At the centre of this binding site, a methionine on one of the target's helices offers its flexible, greasy side chain to the binder. Leucines lie close by, with charged residues on either flank. The target is an HTH merR-type domain-containing protein from Actinomycetota, possibly just one domain of it, and the binder is a nanobody. Every complex here is a model, and every binding outcome is a prediction rather than a measurement.

Target sequence: MYDEPVYMISVAAKLAGMHPQTLRIYERKKLIDPKRTQGSTRLYSQRDVDRLKLIQMLTQGLGVNLAGVVKIFELQDEIEELQGLMEALQKQTAKLRGALDEELGKIQQSALVPMRRGELVLRKEKC

Starting nanobody: EVQLVESGGGVVQPGGSLRLSCVASRIFYRLFFMAWYRQTPGNQRDWLATIIGEEYLRYADSVKGRFTVSRDNAKNTVYLQMNSLRPEDTALYYCRDALRDYWGQGTLVTVSS

Folding the sequences together gives this model.
């Protein structure tokens, strides 16, 4: 429902408080991606309308021009990519740390070899 | 994949207050351009409030004077303080990262006697 493309451009523009031509400019700039009917009529979802309102807050509320809005979204995409790479690196580091801890545990177990009528005793740590 | 998590919903009497929280579930995720919405069954999500950075705050007319959005950068959290709650405020409340277009799962607020 939120993603259902149900609004024609005139309705979406009225809901967002914009002229329909502004919506076409935003589509050309890839700031919104409305769905098209077989007759090439654009249909907008409530998600698209909410995105238009938020872009308007950037332009009118913060005074950012349209080129700035496009750059903000481009930079946000780059940040998202870098965050993904950092998370993958942290997962790899955690995986290696876990493997190291497991191997160290095996070494500690093999250093305690039980023998008949004998024993190995680990040196007690001084405190 | 869950990016945002809301909390703080519950049952409250009319005239009561609740504070909702929104946190990111990913590390290095900063909550910069955030908005709150609510949804009743069978209806679209209604915009309530927006916070951008430190200084830009906007509210829907239906909640002005009763709801306040804020942020705590040390906790990387965005809040929705809801005061003077009414039965018509009963809804599922969502936070949204508007730049990334991510939504939380929602937290239920019920206002009833």
């Amino acid at each position: 429902m939120y993603d259902e493309p149900v609004y024609m451009i005139s309705v979406a523009a009225k809901l967002a408080g914009m002229h329909p031509q502004t919506l076409r400019i935003y589509e050309r700039k890839k700031l919104i991606d409305p769905k098209r009917t077989q007759g090439s009529t654009r249909l907008y979802s409530q998600r698209d309308v909410d995105r238009l309102k938020l872009i308007q807050m950037l332009t009118q509320g913060l005074g950012v021009n349209l080129a700035g809005v496009v750059k903000i979204f481009e930079l946000q995409d780059e940040i998202e990519e870098l965050q993904g790479l950092m998370e993958a690196l942290q997962k790899q580091t955690a995986k290696l740390r876990g493997a190291l801890d497991e191997e160290l545990g095996k070494i500690q177990q093999s250093a305690l070899v039980p023998m008949r009528r004998g024993e190995l005793v680990l040196r007690k740590e001084k405190c | 994949e869950v990016q945002l998590v809301e909390s703080g919903g519950g049952v409250v009497q009319p005239g009561g207050s609740l504070r909702l929280s929104c946190v990111a579930s990913r590390i290095f995720y900063r909550l910069f351009f955030m908005a709150w919405y609510r949804q009743t069954p069978g209806n679209q999500r209604d915009w309530l409030a927006t916070i951008i950075g430190e200084e830009y705050l906007r509210y829907a007319d239906s909640v002005k004077g009763r709801f306040t959005v804020s942020r705590d950068n040390a906790k990387n959290t965005v809040y929705l303080q809801m005061n003077s709650l009414r039965p018509e405020d009963t809804a599922l409340y969502y936070c949204r990262d508007a730049l990334r277009d991510y939504w939380g799962q929602g937290t239920l607020v019920t206002v009833s006697s």

Residues are numbered sequentially along each chain, with no antibody scheme. At the outset, the binder's CDR1 lies against target E80, Q83, M86, E87 and Q90. CDR2 covers that methionine, M57, and CDR3 reaches from target R47 across L54, F73 and Q76 to E80. Each step makes swaps in the parent sequence, the best design so far, and is compared with it.

What do I to L at position 27 and F to W at position 28 do to binding strength?

Result: Predicted binding strength decreases. In CDR1, I27 rests on target E87, while F28 lies on M86 and Q90 and hydrogen-bonds to Q83 through its backbone. L27 finds no steady partner, and the larger W28 only leans on Q83. The loop seems to fit less well, though neither swap can be blamed alone.

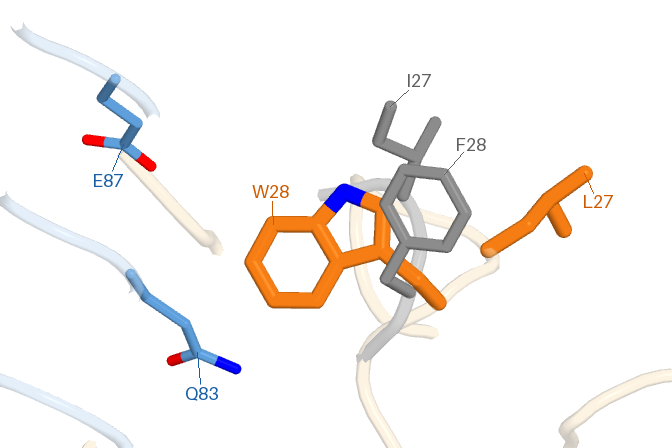
I to L at position 27 and F to W at position 28 near target Q83 and E87, with the old binder laid onto the new pose, old side chains gray, new ones orange and target residues blue. Throughout, dashed lines are the polar contacts of just the one model drawn; some don't hold up in repeat predictions, and the text doesn't count them.

Would F to W at position 28 with A to Y at position 98 count as affinity maturation?

Result: No, predicted affinity erodes sharply. The variant cannot be placed reliably, so its contacts are unknown. In the parent sequence, the small A98 of CDR3 sits against target L54, where a tyrosine may lack room, but both swaps add bulk.

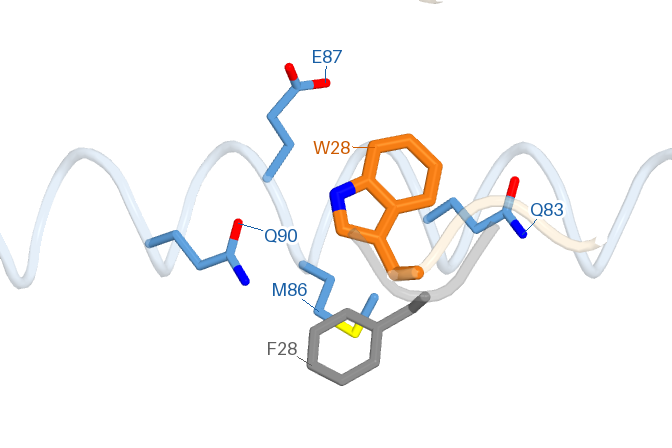
F to W at position 28, with target Q83, M86, E87 and Q90.

Does Y to F at position 29 weaken or strengthen the association?

Result: It weakens the modelled association. The swap removes only a hydroxyl, and either ring merely grazes target Q83. Elsewhere, binder A98 leaves target L54 and binder L99 shifts from I72 toward L54. The contacts at position 29 do not explain the loss.

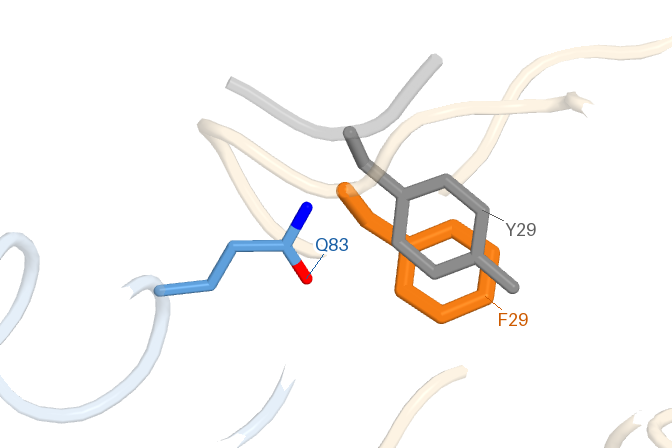
Y to F at position 29, with target Q83.

Are R to T at position 26 and R to N at position 100 predicted to strengthen or weaken binding?

Result: They are predicted to weaken it greatly, and no trustworthy complex emerges. Binder R26 had formed salt bridges with target E80 and E87, while R100 had paired with E80 and hydrogen-bonded to Q83. Short, neutral side chains offer neither that reach nor that charge, so this acidic helix probably needs at least one of the arginines.

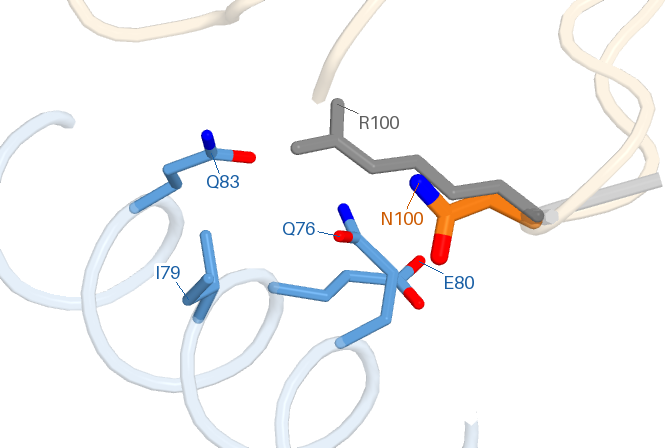
R to N at position 100, with target Q76, I79, E80 and Q83.

With D to Q at position 101, does binding drop?

Result: No, predicted binding holds about steady. D101 in CDR3 forms a salt bridge with target R47. Glutamine gives up the charge but hydrogen-bonds to both the side chain and backbone of R47, which plausibly compensates. The parent sequence stays unchanged.

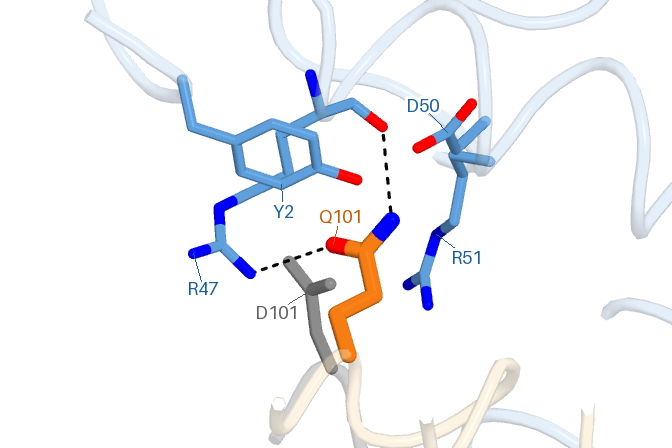
D to Q at position 101, with target Y2, R47, D50 and R51.

Would F to T at position 28 be worth keeping?

Result: Not especially, as predicted binding barely changes. Threonine loses the ring's contact with target M86 and Q90 but keeps the backbone hydrogen bond to Q83. The ring apparently contributes less than its size suggests.

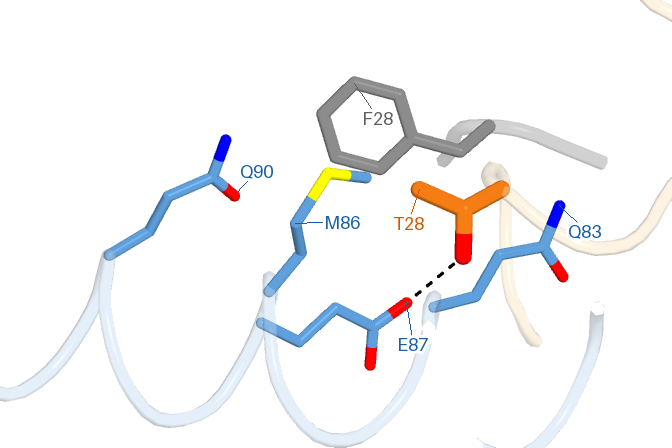
F to T at position 28, with target Q83, M86, E87 and Q90.

How do Y to N at position 29 and L to W at position 99 affect binding strength?

Result: Computed binding strength decreases. N29, like the tyrosine, hardly meets target Q83. L99 had nestled against target I72, F73 and Q76, whereas W99 leaves I72 and spreads onto R51 and D77, adding a backbone hydrogen bond to R51. A big ring may suit those charged neighbours poorly, but changing Y29 has already proved unfavorable by itself.

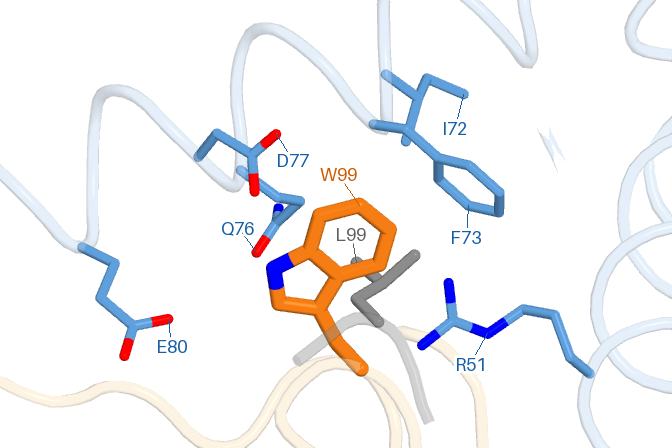
L to W at position 99, with target R51, I72, F73, Q76, D77 and E80.

Would L to I at position 99 mature affinity?

Result: Yes, predicted affinity improves. Isoleucine keeps target F73 and Q76, lets go of I72 and makes a backbone hydrogen bond to R51, while binder I52 gains contact with target L58. The two side chains are the same size, so branching nearer the backbone may seat CDR3 better. I99 joins the parent sequence.

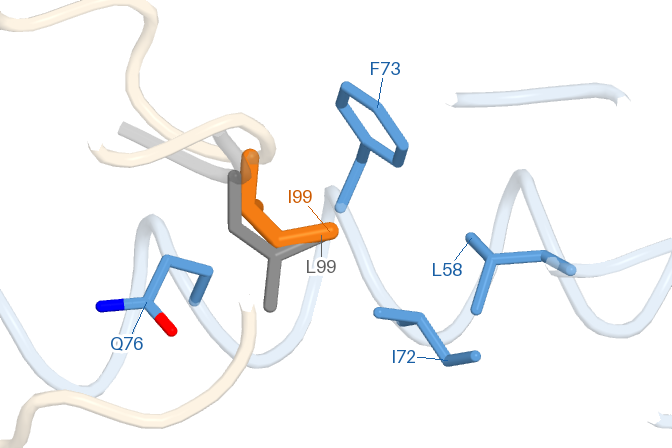
L to I at position 99, with target L58, I72, F73 and Q76.

Does I to G at position 99 weaken or strengthen the association?

Result: It weakens it in the model. Glycine cannot cover target F73 and only brushes R51, L54 and Q76. Removing the side chain probably leaves a hydrophobic space unfilled and loosens the loop.

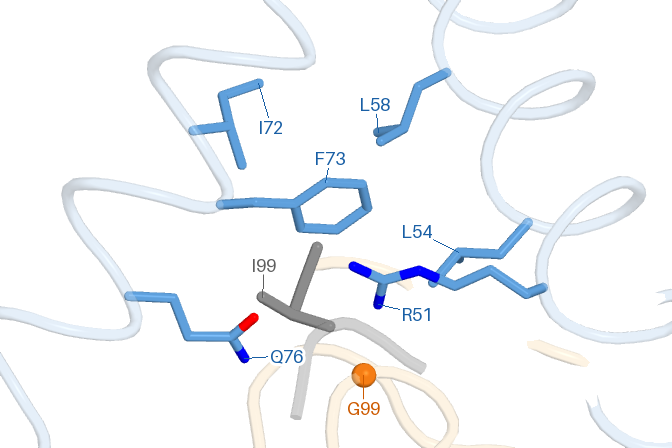
I to G at position 99, with target R51, L54, L58, I72, F73 and Q76.

Are F to K at position 28 and Y to F at position 29 predicted to strengthen or weaken binding?

Result: They are predicted to weaken it. F28 now lies along target Q83, M86, E87 and Q90, but lysine makes no lasting contact, even with acidic E87 nearby. F29 still only skims Q83, and binder R26 loses target E80. The earlier setback with F29 alone makes it a suspect here.

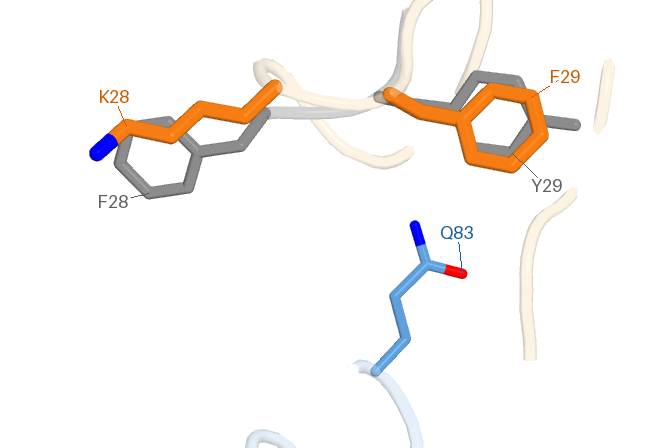
F to K at position 28 and Y to F at position 29 near target Q83, with the old binder laid onto the new pose.

With G replacing F at position 28, does binding drop?

Result: No, it is expected to stay about level. Glycine has no steady hold on the helix that the ring covered, although binder R26 gains a hydrogen bond to target Q83. As with threonine, the ring looks dispensable. The parent sequence keeps F28.

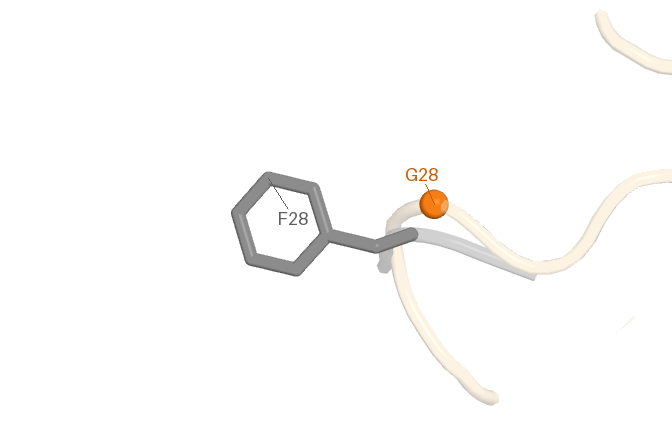
F to G at position 28, with the old binder laid onto the new pose and no target residue close enough to draw.

Would F to V at position 28 and F to L at position 33 be worth adopting?

Result: No, predicted binding declines. V28 retains only target Q83. L33 touches target L54 and L58 just as F33 did, but binder Y56 loses M57 and R26 loses E80. Since position 28 tolerates small residues, the missing ring at 33 is the likelier cause, though it is not tested alone.

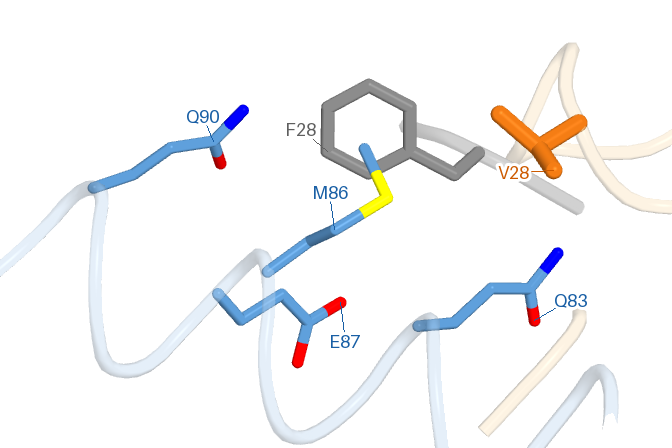
F to V at position 28, with target Q83, M86, E87 and Q90.

What is the impact of F to W at position 33 and D to Y at position 101?

Result: Predicted binding strength falls. W33 keeps target L58 but trades L54 for I72 and Q76. Y101 lies against target R47 and R51 and hydrogen-bonds to R51, giving up the salt bridge. Neutral glutamine was tolerated there, so added bulk at either position may matter more than lost charge.

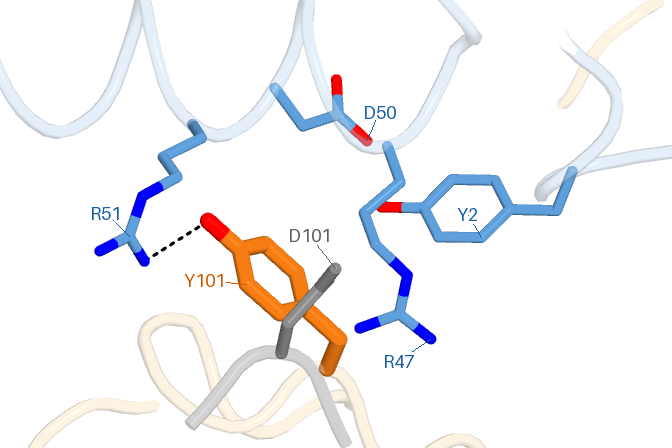
D to Y at position 101, with target Y2, R47, D50 and R51.

Would F to Y at position 33 with R to W at position 96 be a maturing change?

Result: No, computed affinity erodes severely. Y33 brings a polar hydroxyl to a greasy patch and scarcely reaches target L58, I72 or Q76. Binder R96, despite sitting near like charges, had hydrogen-bonded to the backbone of target R47 and rested on R51 and L54. W96 touches only D50. Both positions lose their hold, and either could drive the decline.

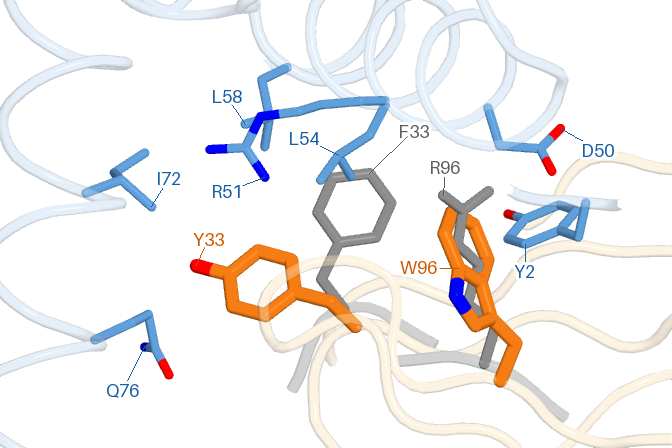
F to Y at position 33 and R to W at position 96, with target Y2, D50, R51, L54, L58, I72 and Q76.

Do Y to L at position 56 and Y to R at position 102 weaken or strengthen the association?

Result: They strengthen the modelled association. In CDR2, L56 covers the same target M57, G61 and L62 as the tyrosine, with a compact, wholly nonpolar side chain that may suit them better. R102 turns a hydrogen bond with target E80 into a salt bridge, while binder R26 releases E80. The gain belongs to the pair, and both enter the parent sequence.

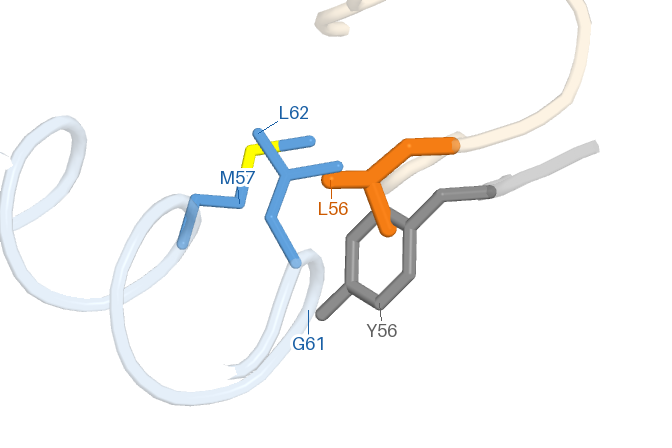
Y to L at position 56, with target M57, G61 and L62.

Are D to E at position 101 and R to Y at position 102 predicted to strengthen or weaken binding?

Result: They are predicted to strengthen it. Aspartate pairs only with target R47, while glutamate, one carbon longer, forms salt bridges with both R47 and R51. Y102 returns to hydrogen-bonding with target E80, so a charge at 102 is evidently not required. The longer acid is an appealing explanation, though not isolated here. Both swaps are carried forward.

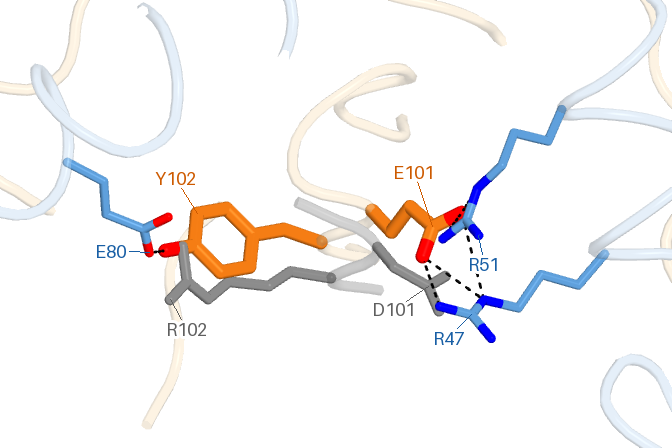
D to E at position 101 and R to Y at position 102, with target R47, R51 and E80.

With R to Y at position 96 and I to L at position 99, does binding drop?

Result: Yes, predicted binding drops. Y96 removes a positive charge from beside target R47 and hydrogen-bonds to Y2. L99 keeps the isoleucine's partners, target L54, F73 and Q76, and adds I72. These contacts do not account for the loss, but it agrees with the earlier preference for isoleucine.

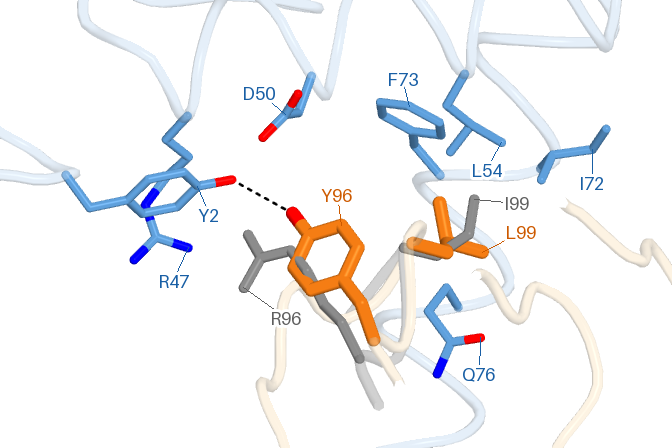
R to Y at position 96 and I to L at position 99, with target Y2, R47, D50, L54, I72, F73 and Q76.

Would F to V at position 33 and E to I at position 101 be worth keeping?

Result: No, predicted binding declines steeply. F33, which now rests on target I72 and Q76, becomes a valine that barely reaches L54. I101 still touches target R47 but cannot pair with it or R51. Hydrophobic cover and charge pairing disappear together, and their shares cannot be separated.

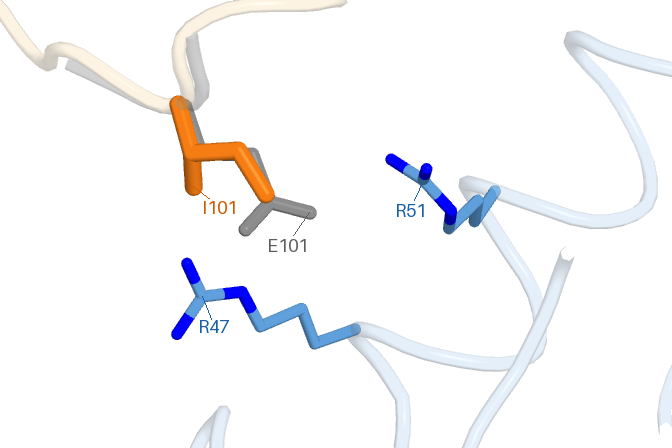
E to I at position 101, with target R47 and R51.

What do I to L at position 99 and E to D at position 101 do to binding strength?

Result: Predicted binding strength decreases. L99 meets the same target L54, F73 and Q76, while the shorter D101 keeps R47 but loses R51. Binder R100 also loses its hydrogen bond to target Q83. Y102 is present on both sides of this comparison, which supports the value of I99 and E101 as a pair.

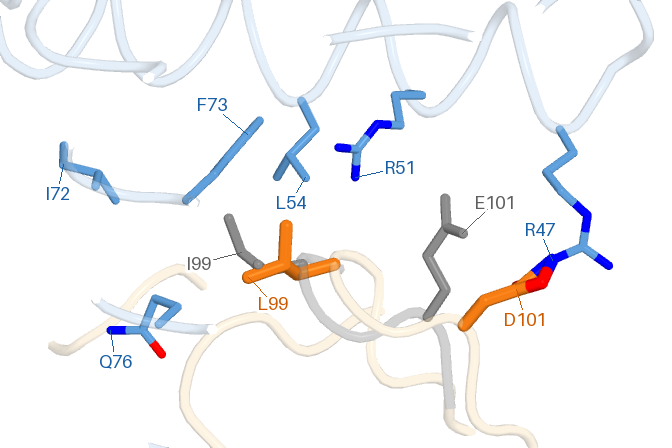
I to L at position 99 and E to D at position 101, with target R47, R51, L54, I72, F73 and Q76.

The best design overall carries Y to L at position 56, L to I at position 99 and D to E at position 101. It is predicted to bind far better than the starting nanobody, with a confidently modelled interface.

Final nanobody: EVQLVESGGGVVQPGGSLRLSCVASRIFYRLFFMAWYRQTPGNQRDWLATIIGEELLRYADSVKGRFTVSRDNAKNTVYLQMNSLRPEDTALYYCRDAIREYWGQGTLVTVSS

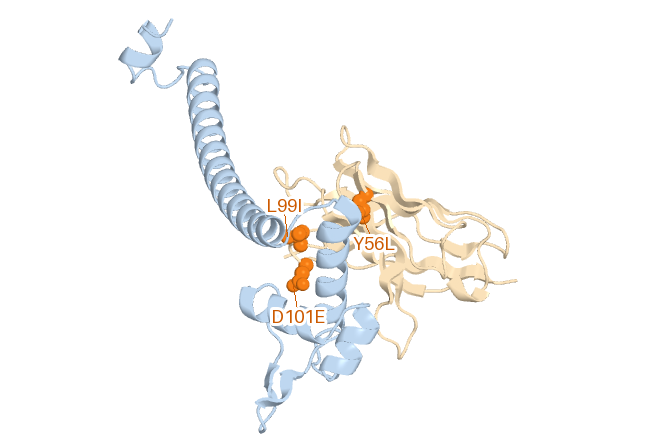
The whole final complex, with the target pale blue, the binder pale orange and side chains that differ from the start as orange spheres.

So what does this target want from a binder? The predictions favor well-fitted hydrophobic side chains in the middle of the site. The clearest case is isoleucine at binder position 99, against target L54, F73 and Q76. The best design also has leucine at 56 over target M57, G61 and L62, phenylalanine at 33 and a small alanine at 98, though these are tested only alongside other swaps.

On the flanks, the predictions favor complementary charge with enough reach: glutamate at binder position 101 for target R47 and R51, and arginines at 26 and 100 facing the helix that bears E80, Q83 and E87. Tyrosine serves at 102, and position 28 can be small with little predicted cost.

They argue against glycine at 99 and against replacing Y29, however little it seems to touch. With less certainty, they also discourage replacing F33, putting large rings at 96, 98 or 99, and setting a bulky or greasy residue at 101. Extra contacts alone do not signal better predicted binding.